Side-chain changes in a nanobody modelled against a Campylobacter cyclophilin-like protein

The binder covers a surface of a Campylobacter cyclophilin-like domain-containing protein where strands, loops and a short helical segment bring aromatic and charged side chains together. All structures and effects on binding described here are computed, and none has been tested experimentally.

Target sequence: MRKILAIFMLFAGLNLAAEEKMQNLKIVLKSSNGEATAILDDTAAARSFAAQLPLTLNLEDYGGHEKVAKLPKPLDTRGAPSGSDGKKGEISYFAPWNNFVIYYGYQPYYEGIVRLGVIEGDVSSVVKDGQIKIELVK

Starting nanobody sequence: QVQLVESGGGLVQAGDSLRLSCAASGRTFKYADLGWFRQAPGKERERVASINFYGNSTDYADSVKGRFTISRDNAKRTLYLQMNTLKPEDTAVYYCAATLGRWDTYWGQGTQVTVSS

Co-folded model of the target and the binder:
Amino acid sequence: MRKILAIFMLFAGLNLAAEEKMQNLKIVLKSSNGEATAILDDTAAARSFAAQLPLTLNLEDYGGHEKVAKLPKPLDTRGAPSGSDGKKGEISYFAPWNNFVIYYGYQPYYEGIVRLGVIEGDVSSVVKDGQIKIELVK
Amino acid sequence: QVQLVESGGGLVQAGDSLRLSCAASGRTFKYADLGWFRQAPGKERERVASINFYGNSTDYADSVKGRFTISRDNAKRTLYLQMNTLKPEDTAVYYCAATLGRWDTYWGQGTQVTVSS
């Protein structure tokens, strides 16, 4: 009796977390090497990024651990911390230069980094210099 | 905006050392990729050394590897070039450069380095 109730409470907690995660916006990134999906954070910056989609950007390498491209318009960074680290698989915004960023390696904390979301699974299909198309998933 | 001012150039003998400094204005220095370039009379400007804004990646022209060292001090907003074992072919005007947002490059006025044999 007690163990079954504890299992239900645990599953109910997991279901609530899953529902909140499923409410986040999902995007697809398309390169000449293939596609990847990402889940956007529930933040002002991520919502303002989504509001600019669809986008076609030209990725370039920076520092051997990230791909970057300038956005057409600045993002709304209200409520964001002053900086962040960058982890492999994260997509971020570098506010000082208005850059969209894909991390394929680790970036220690730096002022001006604002996380937007996380790529699901392998990043290799979108870690490439050149054109990338970014769209909301319906 | 970034304004850049080089100093530390001069006339020296072959084998001597010099340290160039580049003082920057503005709060955006810590976000700039930095480099030293040089131009000898009748030649095109060439990259000597570069350092990314993280400070974790440097690169050097083959002609200066092992002799020159680039470094940056974000707190002092200063870029340095330590030039050891100078040769007459190092004679040039040396320019500090800052690249902001990967597309906007700002240049200093240059400092003359002359190495006599």

Numbering is sequential along each chain and follows no antibody scheme. Initially, the binder's first two complementarity-determining loops (CDR1 and CDR2) lie over target Tyr62, Phe94, Trp97 and Tyr110, while CDR3 reaches target Glu60 and Lys70. Each trial changes the template, meaning the best design so far, and is compared with it.

Trial 1. The CDR3 change p.Trp103Glu is predicted to be strongly beneficial. The original tryptophan rests against target Lys70, whereas the glutamate forms a salt bridge with it. A carboxylate probably complements this positive charge better than a bulky indole does. Glu103 enters the template.

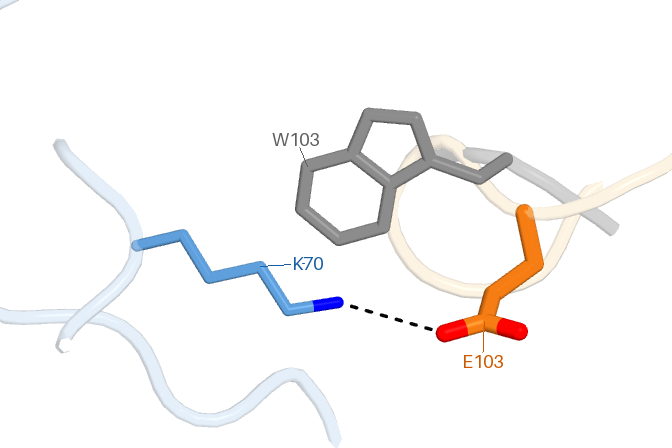
The p.Trp103Glu change beside target Lys70, with the old binder laid onto the new pose, the old side chain in gray, the new in orange and target residues in blue. In every panel, a dashed line is a polar contact in that particular model; the discussion ignores those that don't recur across predictions.

Trial 2. With p.Asn52Val in CDR2, the design ranks far lower. Asn52 lies against target Tyr62, but the valine variant cannot be placed reliably on the target. The small polar amide may suit this spot better than a branched hydrocarbon, although the contact alone does not explain so large a loss. Asn52 is retained.

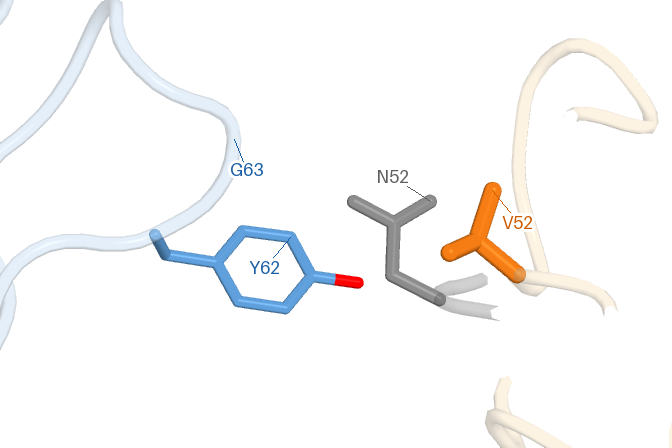
Binder p.Asn52Val with target Tyr62 and Gly63.

Trial 3. The change p.Gly101Asp, in CDR3, is predicted to be neutral. Gly101 only grazes target Trp97, while the aspartate makes a salt bridge with target Lys70. However, binder Glu103 loses its own bridge to that lysine, and binder Asp33 loses contact with Trp97. One acid apparently takes over from another without net gain, and the template keeps Gly101.

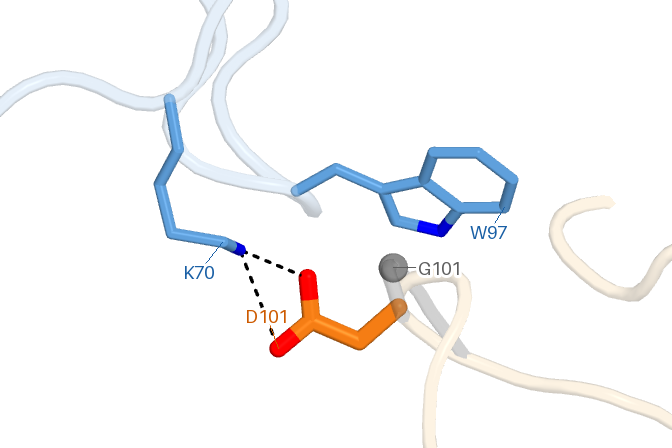
Binder p.Gly101Asp with target Lys70 and Trp97.

Trial 4. In CDR1, p.Asp33Tyr is predicted to be strongly deleterious. Asp33 hydrogen-bonds to target Tyr62 and sits against both that ring and target Trp97. With tyrosine, the model finds no dependable binding arrangement. The larger side chain probably crowds these rings and cannot reproduce the short carboxylate's hydrogen bond. Asp33 stays.

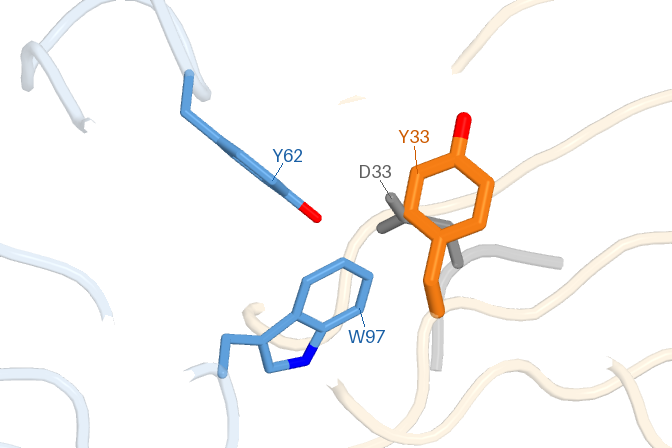
Binder p.Asp33Tyr with target Tyr62 and Trp97.

Trial 5. The CDR2 variant p.Tyr54Thr ranks far below the template. Tyr54 fits against target Tyr62, His65, Glu66, Gln107 and Tyr110, and hydrogen-bonds to Glu66. The variant's placement is uncertain. Threonine retains a hydroxyl but is presumably too short to span this site, and the change is discarded.

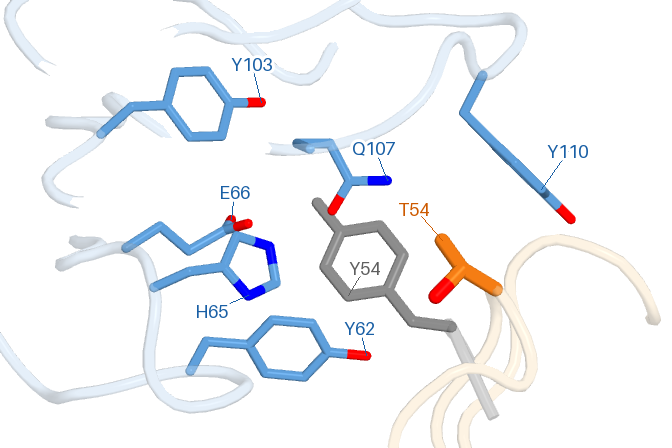
Binder p.Tyr54Thr with target Tyr62, His65, Glu66, Gln107 and Tyr110.

Trial 6. At the same position, p.Tyr54Leu is predicted to be highly deleterious. No reliable complex emerges. Leucine offers hydrophobic bulk but has neither the flat ring nor a group able to hydrogen-bond to target Glu66, suggesting that nonpolar contact alone is insufficient. The template keeps Tyr54.

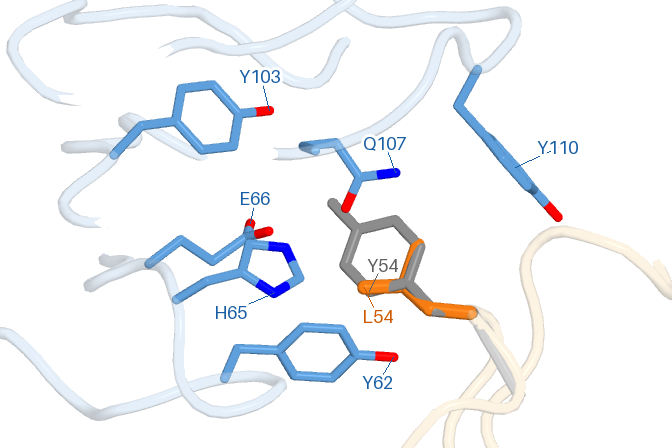
Binder p.Tyr54Leu with target Tyr62, His65, Glu66, Gln107 and Tyr110.

Trial 7. Introducing p.Asn52Phe makes the design rank much lower. An aromatic ring might seem a natural partner for target Tyr62, yet the binder's position becomes uncertain, as it does with valine. Since nonpolar replacements of different sizes both fare poorly, the polarity or shape of asparagine may matter, perhaps in supporting CDR2. Asn52 remains.

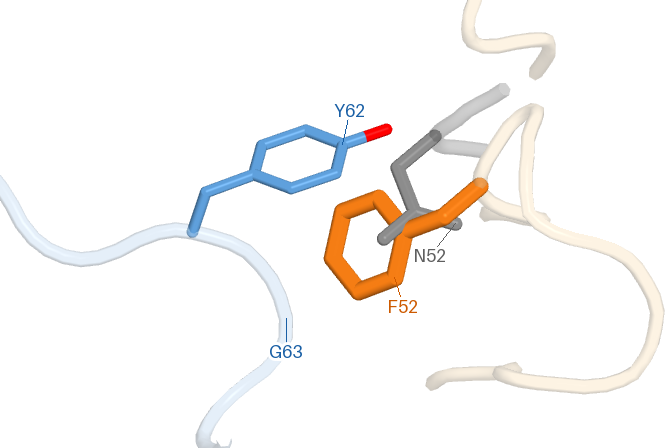
Binder p.Asn52Phe with target Tyr62 and Gly63.

Trial 8. The change p.Tyr54Phe is predicted to be strongly deleterious. It preserves the ring and removes only the hydroxyl, yet leaves no trustworthy model of the complex. This points to the hydrogen bond with target Glu66 as important. Together with the threonine result, it suggests that the hydroxyl must be held at the reach the ring provides. Tyr54 is kept.

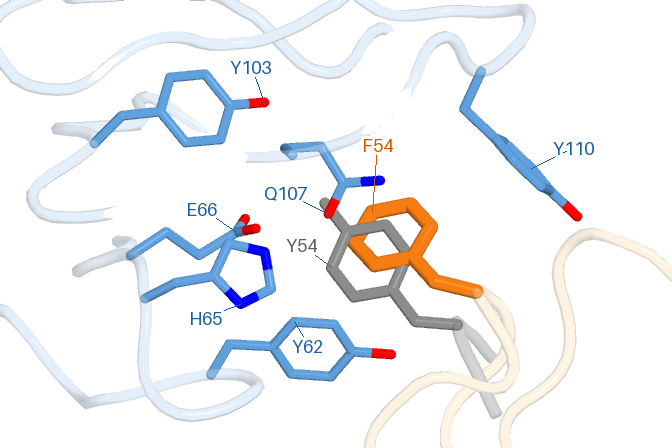
Binder p.Tyr54Phe with target Tyr62, His65, Glu66, Gln107 and Tyr110.

Trial 9. In CDR3, p.Thr99Ala ranks about level with the template. Threonine and alanine each make only marginal contact with target Trp97, so the lost hydroxyl and methyl groups seem to contribute little. The change is not carried forward.

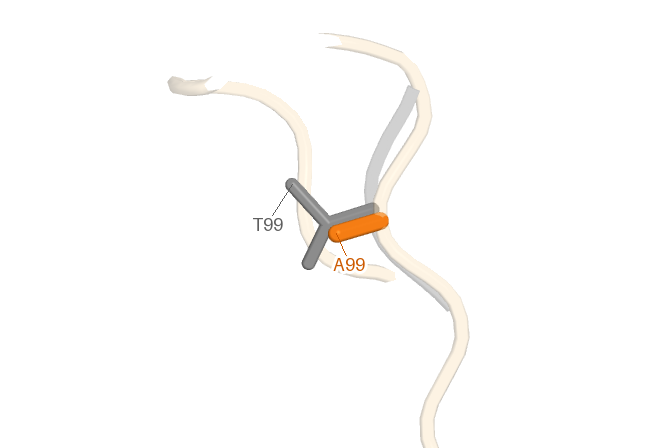
Binder p.Thr99Ala, with no target residue near enough to be drawn.

Trial 10. With p.Phe53Ile in CDR2, the design ranks far higher. Both residues nestle among target Tyr62, Phe94, Trp97 and Tyr110, and both make backbone hydrogen bonds to Tyr62 and Tyr110. The unchanged partners do not explain the gain, though a compact, branched side chain may fit among these rings more comfortably than another ring. Ile53 joins Glu103 in the template.

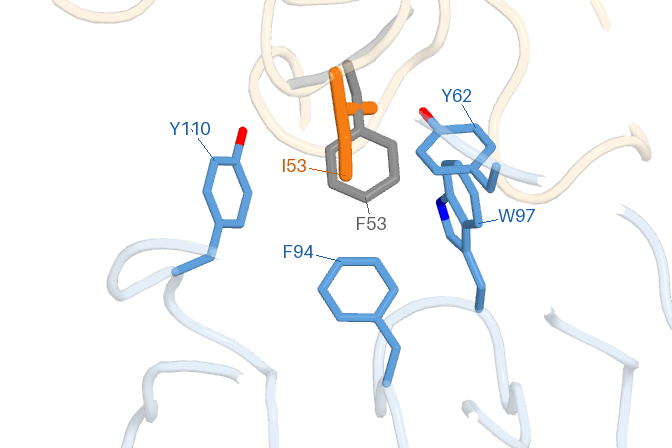
Binder p.Phe53Ile with target Tyr62, Phe94, Trp97 and Tyr110.

Trial 11. The CDR3 change p.Asp104Glu is predicted to be neutral. Neither acid has a persistent contact with the target, and lengthening the side chain while preserving its charge appears to matter little. Asp104 stays.

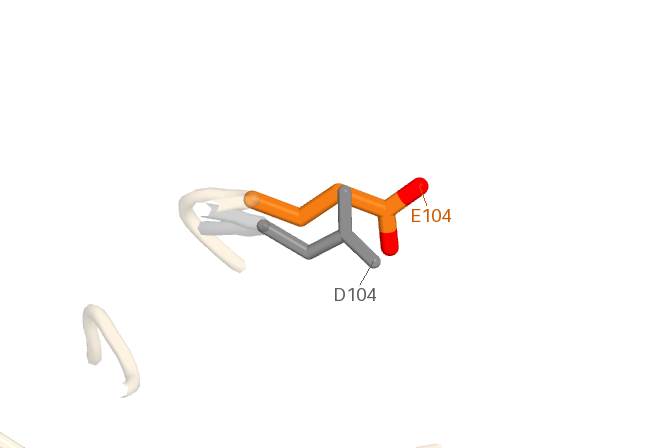
Binder p.Asp104Glu, with no target residue near enough to be drawn.

Trial 12. In CDR1, p.Ala32Tyr is predicted to be beneficial. Neither alanine nor tyrosine engages the target consistently, but binder Leu100 in CDR3 now settles against target Trp97. The effect is therefore probably indirect, with the larger side chain helping to position the neighbouring loop. Tyr32 is added to the template.

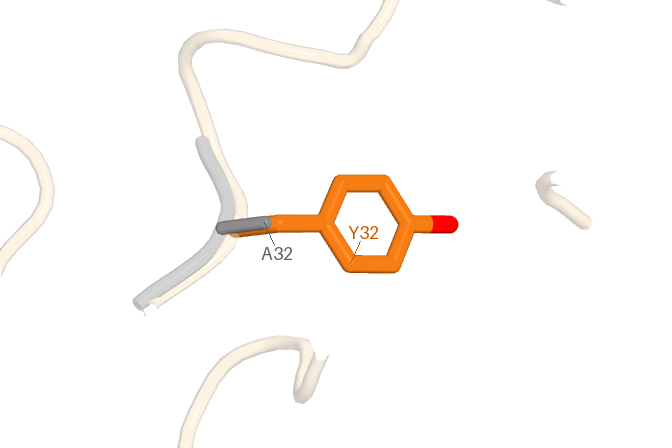
Binder p.Ala32Tyr, with no target residue near enough to be drawn.

Trial 13. The CDR1 variant p.Tyr31Asp ranks much lower. Tyr31 lies against target Phe94, Pro96, Tyr110 and Glu111, hydrogen-bonds to the Glu111 backbone, and uses its own backbone to bond with target Trp97. The aspartate variant has no reliable placement. A short, charged side chain probably leaves this largely hydrophobic patch uncovered and may repel Glu111. Tyr31 is retained.

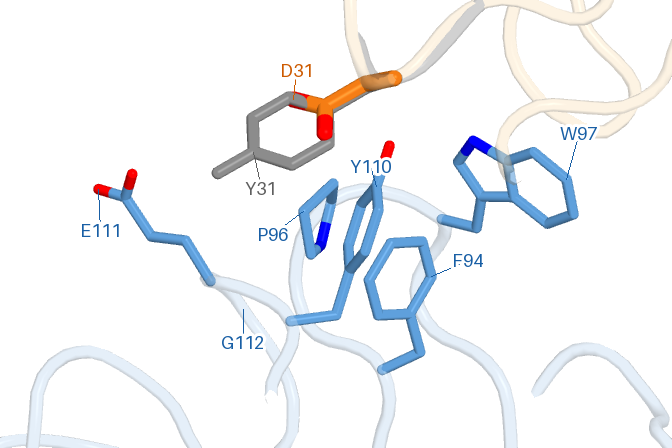
Binder p.Tyr31Asp laid onto the earlier design's pose, with target Phe94, Pro96, Trp97, Tyr110 and Glu111.

Trial 14. At the same position, p.Tyr31Phe is predicted to be neutral. Phenylalanine preserves the contacts with target Phe94, Pro96, Tyr110 and Glu111 and the backbone bond to Trp97, losing only the hydrogen bond to the Glu111 backbone. The hydroxyl seems dispensable here, unlike that of binder Tyr54. With no gain, the template keeps Tyr31.

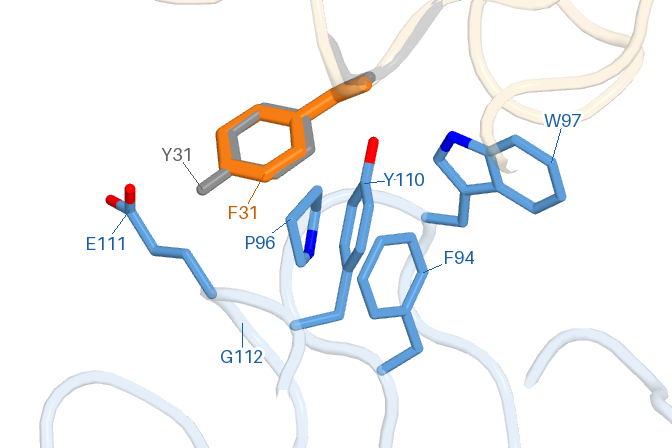
Binder p.Tyr31Phe with target Phe94, Pro96, Trp97, Tyr110 and Glu111.

Trial 15. The design carrying p.Tyr31Thr ranks far lower. Threonine still touches target Pro96 and keeps the backbone bond to Trp97, but no longer reaches Phe94, Tyr110 or Glu111. Because this replacement is uncharged, loss of the ring's broad contact is the likeliest cause common to the threonine and aspartate results. Tyr31 remains.

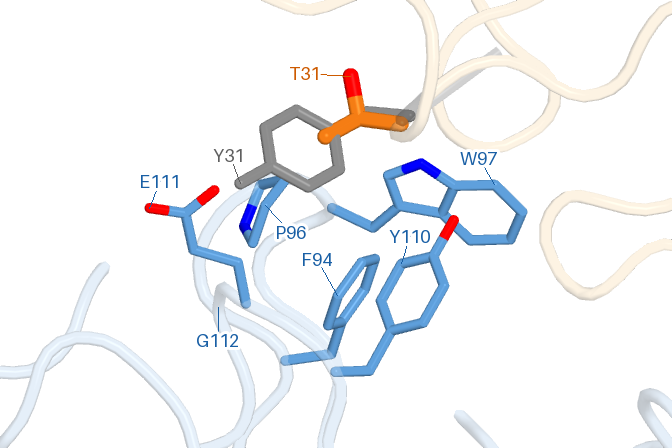
Binder p.Tyr31Thr with target Phe94, Pro96, Trp97, Tyr110 and Glu111.

Trial 16. In CDR2, p.Tyr54Glu is predicted to be strongly deleterious. The model cannot settle on a binding arrangement. Glutamate removes the ring and would put a negative charge near target Glu66, where tyrosine donates a hydrogen bond. Repulsion may contribute, but the uncharged replacements also fare poorly, so the shared problem is probably loss of the ring-mounted hydroxyl. Tyr54 stays.

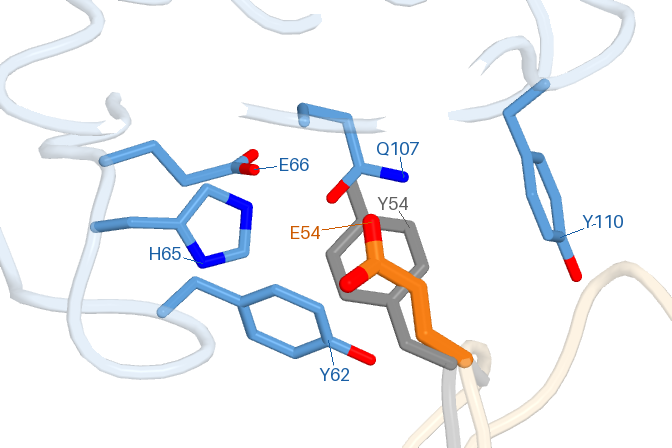
Binder p.Tyr54Glu laid onto the earlier design's pose, with target Tyr62, His65, Glu66, Gln107 and Tyr110.

The best design overall is p.Ala32Tyr + p.Phe53Ile + p.Trp103Glu. It ranks far higher than the starting nanobody, and its interface is predicted with confidence.

Final nanobody sequence: QVQLVESGGGLVQAGDSLRLSCAASGRTFKYYDLGWFRQAPGKERERVASINIYGNSTDYADSVKGRFTISRDNAKRTLYLQMNTLKPEDTAVYYCAATLGREDTYWGQGTQVTVSS

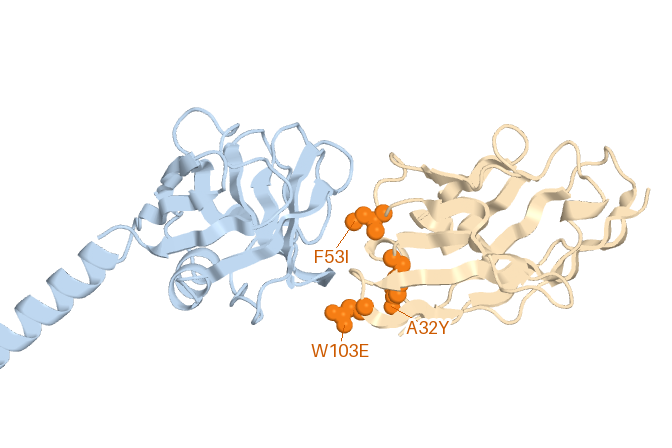
The whole final complex, with the target in pale blue, the binder in pale orange and the side chains that differ from the start as orange spheres.

The predictions favor a binder that fits closely around target Tyr62, Phe94, Trp97 and Tyr110. Binder position 31 calls for an aromatic ring, either tyrosine or phenylalanine, while position 53 prefers isoleucine to phenylalanine. Position 54 favors tyrosine over every alternative tried, probably because it combines a ring with a hydrogen bond to target Glu66. The small polar Asp33 and Asn52 are best kept beside target Tyr62, and Tyr32 appears to help indirectly.

Around this core, the predictions favor an acid at binder position 103 facing target Lys70, with no gain from a second at 101. Binder Lys30 and Arg102 form modelled salt bridges with target Glu111 and Glu60, respectively, although neither is varied here. Modest changes at binder positions 99 and 104 make little difference. The changes to avoid, on these predictions, are small or acidic residues at 31, a bulky ring at 33, nonpolar replacements at 52, and loss of either the ring or the hydroxyl at 54.